# Side-chain changes in a minibinder against a Pediococcus reductase

The target was a reductase from Pediococcus, or possibly one domain of it.

Target sequence: MLIRYSESNRKVTMGILSFMDGLSNMELINKTIDIFSENDNKLIYLQKNNDQFIGVALVIIDNNCVILDRMAFIPNENTVYNQNDILRSLQSIYPHKRLMGSLKTASVLERFEMSQNHEE

Starting binder sequence: MSELEELIEKLFRHYRKKFVLIVKDQLKAGERDFSKTEESMEKHFEDELLRVYEDLGVEPTPEVIEAIMKEFRKILEEAIEEVEEEAEEEE

Folding the sequences together gives this model.
């Protein structure tokens, strides 16, 4: 289940983001949160499972698309199931937008799309 | 080919692929003006291009960025023509 970020979630969001490659600097983590929480088209979602926050998704939107810019998970939760759960949830939240990835998420998105096309 | 060049080529392919899918959806819905979609895709591409340079510790000149963006805009225009031509052949 994806939940929109609020400032009460800042500490847990920083903690989860610290597990992302290339984002171990706390100054950079804070800047990332500020950028994604202070812009109308940039959003932070927290992934909640069994009353625990297990992941964070950094998302960019416009009229035509939703871009999964980055994902981060707590240890042992970076699984194909949890990655696909984020993507399915974004499709449900934005049913009229095309789902896209960034360079960092492109392979995850491609795998997700292949699993959906195979069922047809 | 350098790491930078490889990443830029991946950006071109990634954003072109998604742009084509969006344009196909819009054409099917009756849209004929793709200028807003082009502008949006250019913005997303440029943002990620600048992050690629930053991550590699390479400082680009404005001239290099403009050349890459000019090439990307050409790619998008050609993609529109291809999608429109394909739709006509299906009629």
């Amino acid at each position: 289940m994806l939940i929109r970020y609020s400032e009460s979630n800042r500490k847990v969001t920083m903690g989860i983001l610290s597990f992302m490659d290339g984002l171990s600097n706390m100054e950079l983590i804070n800047k990332t949160i500020d950028i994604f929480s202070e812009n109308d088209n940039k959003l932070i979602y927290l992934q909640k499972n069994n009353d625990q926050f297990i992941g964070v998704a950094l998302v960019i939107i416009d009229n035509n698309c939703v871009i999964l810019d980055r994902m981060a998970f707590i240890p042992n939760e970076n699984t194909v199931y949890n990655q696909n759960d984020i993507l399915r949830s974004l499709q449900s939240i934005y049913p009229h937008k095309r789902l896209m990835g960034s360079l960092k998420t492109a392979s995850v998105l491609e795998r997700f799309e292949m699993s959906q096309n195979h069922e047809e | 080919m350098s790491e930078l060049e490889e990443l830029i080529e991946k950006l071109f392919r990634h954003y072109r692929k998604k742009f084509v899918l969006i344009v196909k959806d819009q054409l099917k819905a009756g849209e004929r003006d793709f200028s807003k979609t082009e502008e949006s895709m250019e913005k997303h591409f440029e943002d990620e291009l600048l992050r690629v340079y930053e991550d590699l510790g390479v400082e680009p000149t404005p001239e290099v960025i403009e050349a890459i963006m000019k090439e990307f805009r050409k790619i998008l225009e050609e993609a529109i023509e291809e999608v429109e031509e394909e739709a006509e052949e299906e009629e």

Every structure and binding outcome described here came from computational prediction, and none was measured.

## Asp25 to Glu, Arg51 to Trp and Val52 to Ile

The first mutant combined three changes. In the starting binder, Asp25 formed a salt bridge with target Arg98, Arg51 formed one with target Asp69 while lying near the like-charged Arg70, and Val52 grazed target Leu103. Upon their replacement by Glu, Trp and Ile, respectively, the complex was predicted to form less readily.

Glu25 and Ile52 made the same contacts as their predecessors, whereas Trp51 gave up the salt bridge and rested against target Leu28. Other contacts shifted too, with binder Tyr15 leaving target Met100. The lost charge pair was a plausible cause, although no change was tested alone. The starting sequence remained the working design.

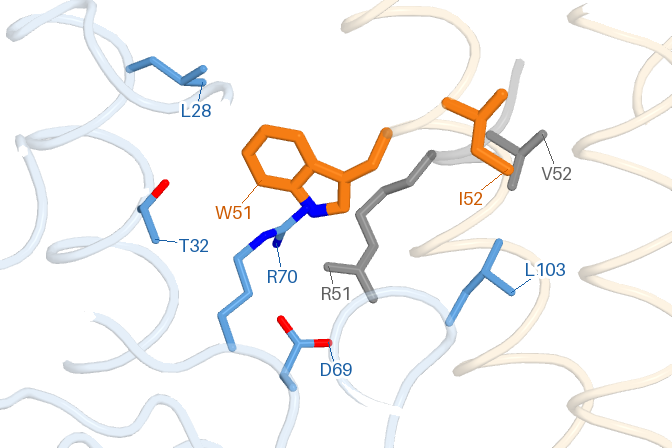
Arg51 to Trp and Val52 to Ile, with old side chains in gray, new ones in orange, and target Leu28, Thr32, Asp69, Arg70 and Leu103 in blue. These views use one predicted model apiece and draw its polar contacts as dashes; some don't hold up in repeat predictions, and the text doesn't count them.

## Leu21 to Lys

Leu21, in the binder's first helix, lay against target Arg98. When Lys was examined in its place, the predicted effect was reduced binding.

Lys21 left Arg98 for a salt bridge with target Glu113, and hydrogen bonds from binder Lys18 and Gln26 to the target disappeared. The new charge pair apparently did not make up for the lost packing and the disturbance around it. Leu21 was retained.

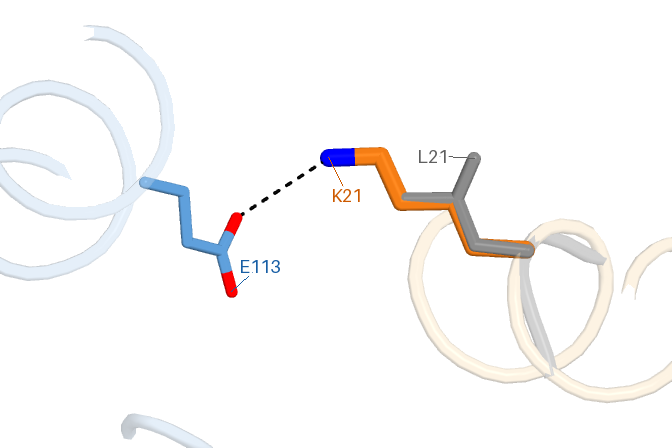
Leu21 to Lys beside target Glu113, with the old binder laid onto the new pose.

## Lys10 to Trp

Lys10, in the first helix, made only glancing contact with target Leu103. For Lys10 to Trp, predicted binding to the target was higher.

Trp10 settled against target Ser102, Leu103 and Ala106 and formed a hydrogen bond to Glu110, while binder Val52 closed on Leu103. The broad indole ring probably covered this largely nonpolar patch better than a flexible, charged chain had. This mutant became the working design.

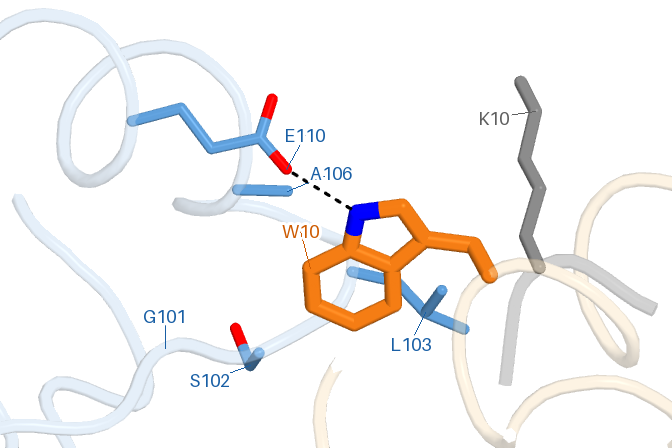
Lys10 to Trp, shown with target Gly101, Ser102, Leu103, Ala106 and Glu110.

## Leu11 to Arg

The neighboring binder residue, Leu11, made nonpolar contact with target Leu103. Changing it to Arg gave a far worse binder in the prediction.

Arg11 touched target Ser102 and Leu103 and formed a hydrogen bond to the backbone of Gly101, but binder Trp10 lost its hold on Ser102 and Leu103. A long, charged side chain was probably costly to accommodate beside the target's leucine and disruptive to nearby packing. The change was discarded.

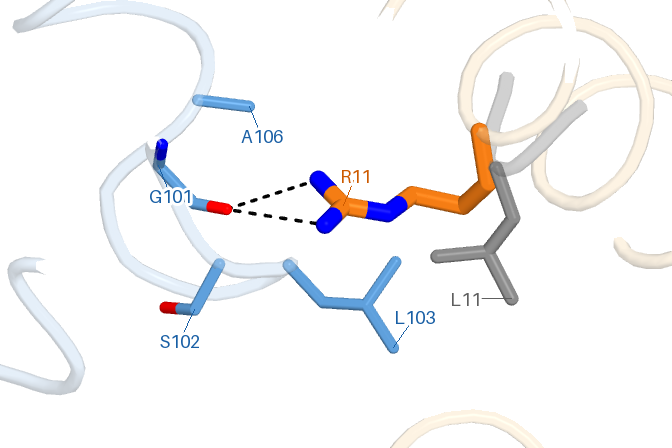
Leu11 to Arg, shown with target Gly101, Ser102, Leu103 and Ala106.

## Glu48 to Asp

Glu48, in the binder's second helix, lay against target Ser102 and Leu103, accepted a hydrogen bond from the Leu103 backbone, and sat near the like-charged target Asp69. Swapping in Asp was predicted to leave a weaker binder.

Asp48 kept the hydrogen bond, the Ser102 contact and the proximity to Asp69, but no longer packed against Leu103. Binder Leu11 also left Leu103, and Gln26 lost its hydrogen bond to target Asn64. In this sequence context, the shorter side chain seemed to loosen the fit around Leu103. The working design kept Glu48.

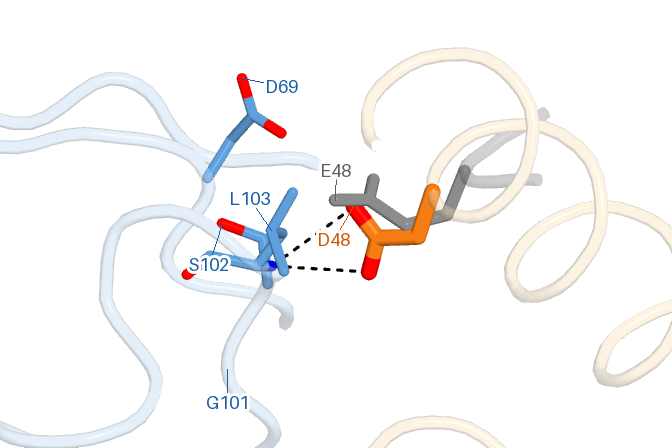
Glu48 to Asp, shown with target Asp69, Gly101, Ser102 and Leu103.

## Lys18 to Tyr

Lys18, in the first helix, lay along target Leu99 and Met100, with a hydrogen bond to the Leu99 backbone and a salt bridge to target Glu113. Upon the change to Tyr, the modelled complex formed far more readily.

Tyr18 packed against Met100 and formed a hydrogen bond to Glu113. Binder His14 regained contact with target Gly101, although Leu11 and Val52 drew away from target Leu103. An uncharged, largely nonpolar side chain probably suited the methionine surface well enough to outweigh the lost interactions. Tyr18 joined Trp10 in the working design.

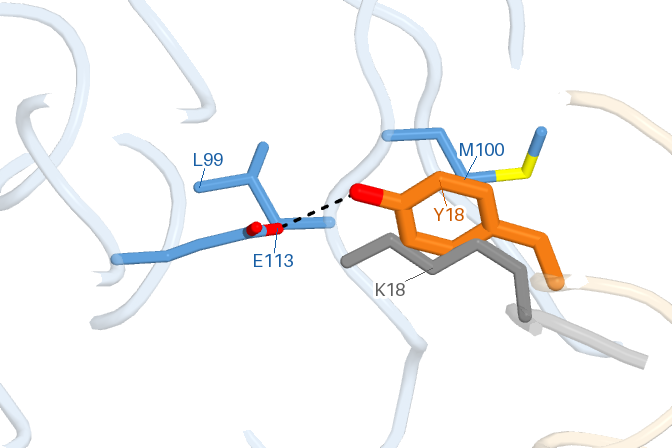
Lys18 to Tyr, shown with target Leu99, Met100 and Glu113.

## Leu21 to Lys alongside Trp10 and Tyr18

Binder Leu21 still rested on target Arg98. Lys was examined here again, and the prediction was that it did essentially nothing to binding.

This time Lys21 stayed against Arg98 and formed no salt bridge with target Glu113. Together, the two Lys21 mutants suggested that packing on Arg98 mattered, and that the hydrocarbon part of lysine could supply it in some settings. The change was not carried forward.

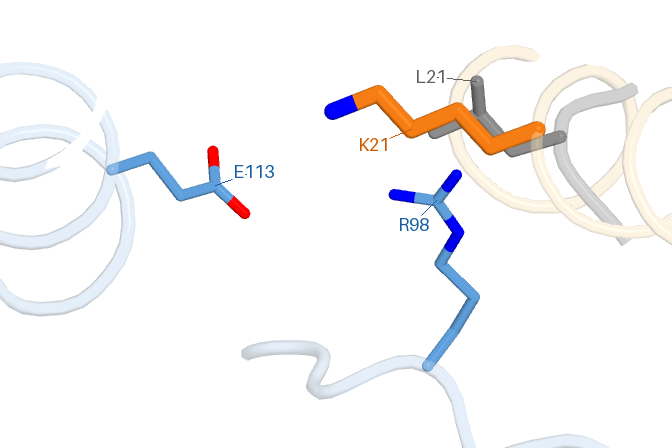
Leu21 to Lys, shown with target Arg98 and Glu113.

## Ser2 to Thr

Ser2, in the loop at the binder's amino terminus, had no lasting contact with the target. For Ser2 to Thr, computed binding was steady.

Thr2 did not engage the target either, which probably explained why the added methyl group made no clear difference. Ser2 was kept.

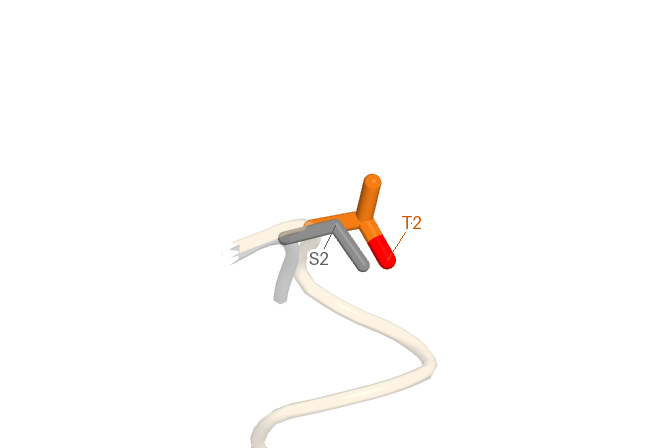
Ser2 to Thr, with no target residue close enough to be drawn.

## Lys28 to Arg, Lys43 to Arg and Glu90 to Lys

Lys28, Lys43 and Glu90 sat in the binder's first, second and third helices, respectively, and none touched the target consistently. Replacing both lysines with Arg and the glutamate with Lys gave no appreciable change in predicted binding.

Arg28 came near the like-charged target Arg98, while the other two residues remained off the interface. Any repulsion was apparently small or offset. The working design stayed as it was.

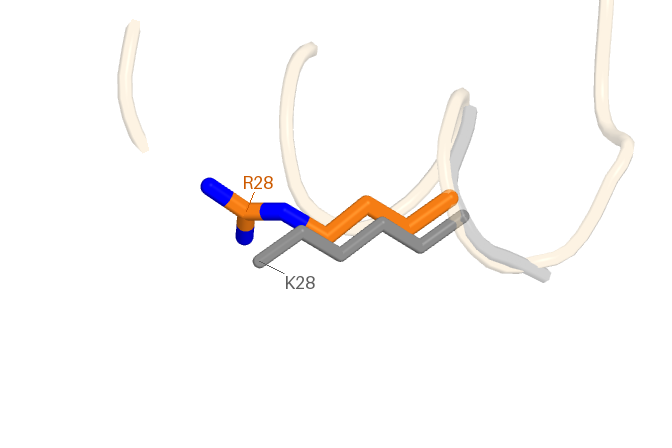
Lys28 to Arg, with no target residue near enough to appear.

## Glu81 to Lys

Glu81, in the third helix, made no stable contact with the target. Swapping in Lys was expected to leave an about equally good binder.

Lys81 also found no partner, so the reversed charge probably lay too far from the interface to matter. It was not adopted.

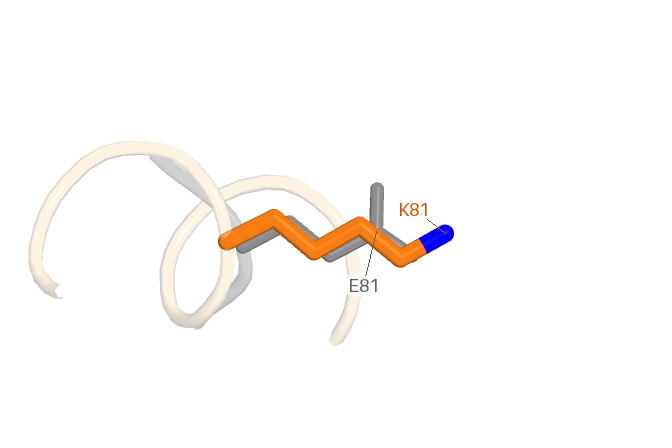
Glu81 to Lys, with no target residue within drawing range.

## Asp55 to Gln

Asp55, in the second helix, only brushed target Lys104. Upon the change to Gln, the complex was predicted to form about as readily.

Gln55 lightly touched target Leu103 and Lys104. Such marginal contacts suggested that the negative charge had contributed little in this design. Asp55 stayed in place.

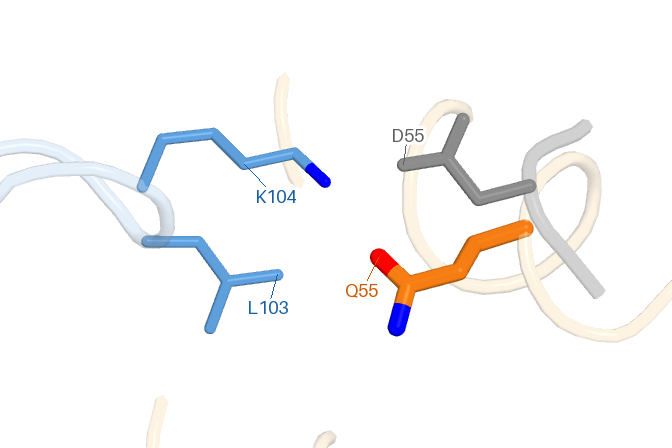
Asp55 to Gln, shown with target Leu103 and Lys104.

## Glu48 to Tyr

Binder Glu48 still packed against target Ser102 and Leu103 and held its hydrogen bond to the Leu103 backbone. When Tyr was examined here, the prediction was greatly reduced binding.

Tyr48 touched both residues but lacked the hydrogen bond, and binder Thr37 lost one to target Asn64. The bulky ring probably could not position an acceptor at the backbone amide as a carboxylate could. The mutant was set aside.

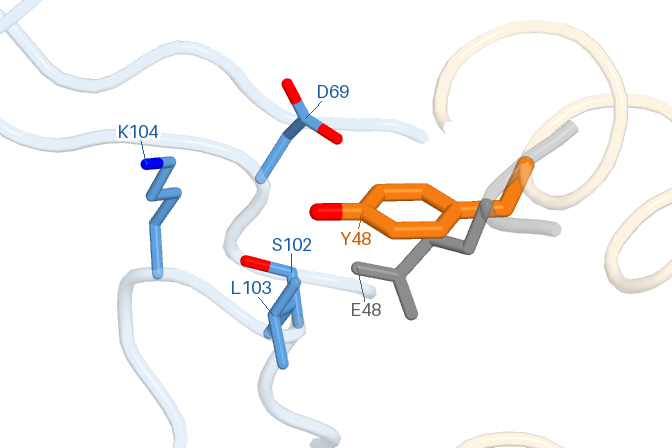
Glu48 to Tyr, shown with target Asp69, Ser102, Leu103 and Lys104.

## Tyr18 to Met, Thr37 to His and Ser40 to Asn

Binder Tyr18 contacted target Met100 and Glu113, while Thr37 and Ser40, in the second helix, formed hydrogen bonds to target Asn64 and Asp62, respectively. Introducing Met18, His37 and Asn40 together produced no clear change in modelled binding.

Met18 kept the Met100 packing without the hydrogen bond to Glu113, His37 preserved the bond to Asn64, and Asn40 merely rested against Asp62. Binder Asp47 gained a salt bridge with target Lys42, and Ile22 left target Arg98. Uncharged packing on Met100 may therefore have been the main contribution of position 18, although the other changes could have masked a loss. None was kept.

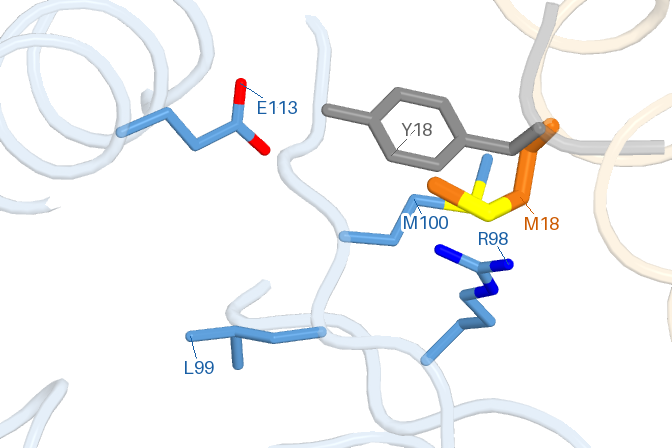
Tyr18 to Met, shown with target Arg98, Leu99, Met100 and Glu113.

## Glu66 to Asp

Glu66, in the third helix, had no persistent partner on the target. For Glu66 to Asp, predicted binding held level.

Asp66 kept the charge and likewise stayed clear of the target, consistent with a position outside the interface. The working design was unchanged.

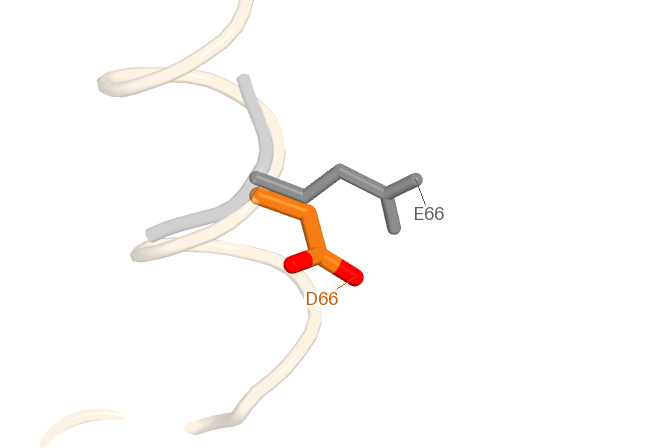
Glu66 to Asp, with no target residue close enough to be shown.

## Phe12 to Ile

Phe12 lay in the first helix but made no regular contact with the target. Swapping in Ile left a binder of about equal predicted strength.

Ile12 made no such contact either, and the binder appeared to tolerate the smaller nonpolar side chain. Phe12 was retained.

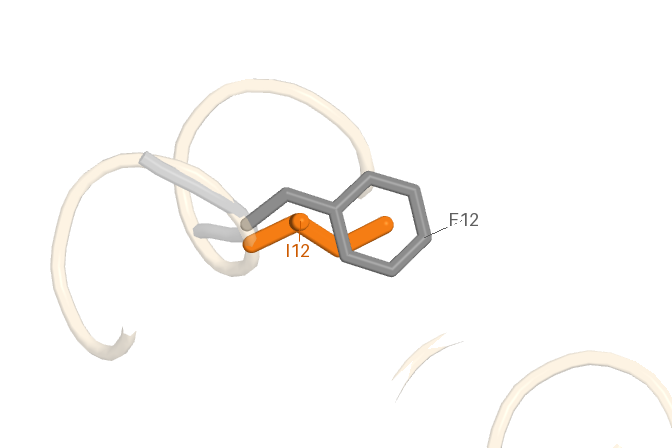
Phe12 to Ile, with no target residue near enough to be drawn.

## His14 to Thr

His14, in the first helix, sat against target Gly101 and formed a hydrogen bond to its backbone. Upon the change to Thr, the complex was predicted to form far less readily.

Thr14 had no stable contact with the target, and binder Glu48 stopped packing against target Leu103. Glycine leaves its backbone accessible, but threonine was probably too short to reach it as the imidazole ring had. The working design kept His14.

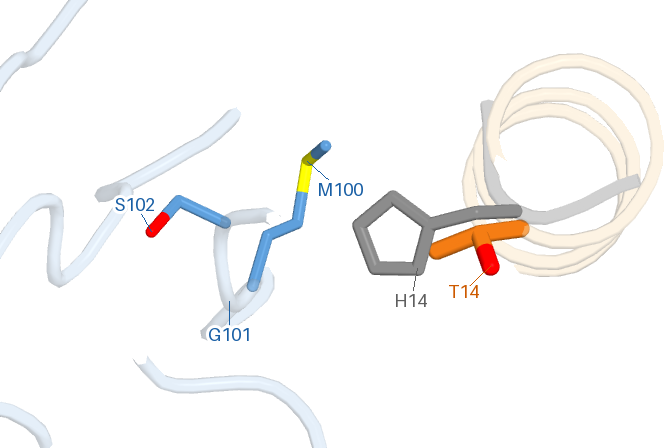
His14 to Thr, shown with target Met100, Gly101 and Ser102.

## Trp10 to Lys, Ser40 to Ala and Glu48 to Asp

In the working design, Trp10 covered target Leu103 and Ala106, Ser40 formed a hydrogen bond to target Asp62, and Glu48 lay against target Ser102 and Leu103 while bonding to the latter's backbone. Restoring Lys10 while introducing Ala40 and Asp48 gave a better binder in the prediction.

Lys10 only grazed Leu103, as Ala40 did Asp62, whereas Asp48 kept both the hydrogen bond and the packing with Leu103. Binder Leu11 returned to Leu103, and His14 extended onto target Ser102 and Ala106. Removing the indole may have let these neighbors settle closer. However, Trp10 had been favorable and Asp48 unfavorable as single changes in earlier designs, so their effects seemed to depend on context, and no one change could be credited. All three were carried forward.

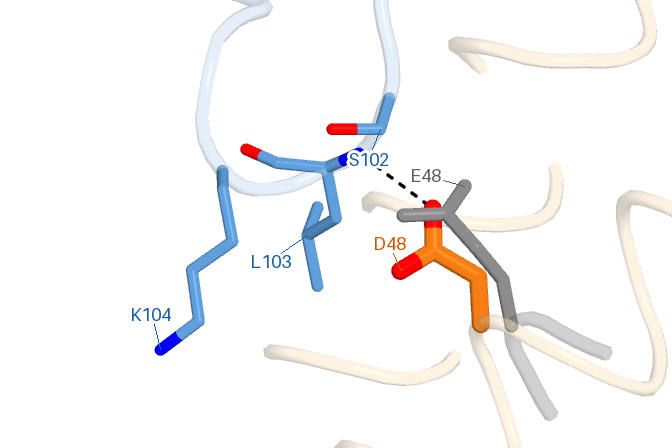
Glu48 to Asp, shown with target Ser102, Leu103 and Lys104.

## The final design and what the predictions favored

The last mutant was the best overall. It differed from the start by Lys18 to Tyr, Ser40 to Ala and Glu48 to Asp, and was predicted to bind far better, with a confidently modelled interface.

Final binder sequence: MSELEELIEKLFRHYRKYFVLIVKDQLKAGERDFSKTEEAMEKHFEDDLLRVYEDLGVEPTPEVIEAIMKEFRKILEEAIEEVEEEAEEEE

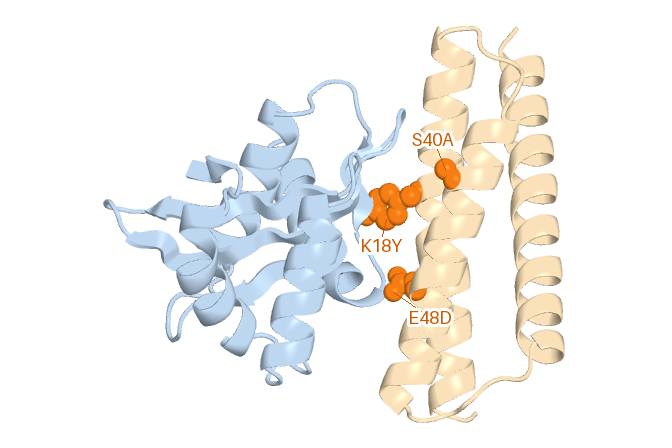
The whole final complex, with the target in pale blue, the binder in pale orange and the side chains that differ from the start as orange spheres.

The predictions favored a binder whose first two helices gripped the target from Arg98 to Leu103. Two backbone hydrogen bonds appeared central: one from binder His14 to target Gly101, and one between an acidic residue at binder position 48 and target Leu103, with the choice of Glu or Asp depending on the surrounding sequence. Around these, the favored packing placed Leu11 against target Leu103, Leu21 against target Arg98, and a large uncharged residue at position 18, with Tyr the best supported, against target Met100.

Binder Tyr15 and Met41 also covered Met100, and Thr37 and His44 formed hydrogen bonds to target Asn64 and Asp62. Salt bridges joined binder Lys17, Asp25, Arg51 and Asp55 to target Glu113, Arg98, Asp69 and Lys104, respectively, although the individual worth of these supporting contacts was not established.

Changes at the amino terminus and in the third helix made little predicted difference. The predictions weighed most heavily against a long, charged residue at position 11, a side chain at 14 too short to reach the target's backbone, and an aromatic ring in place of the carboxylate at 48.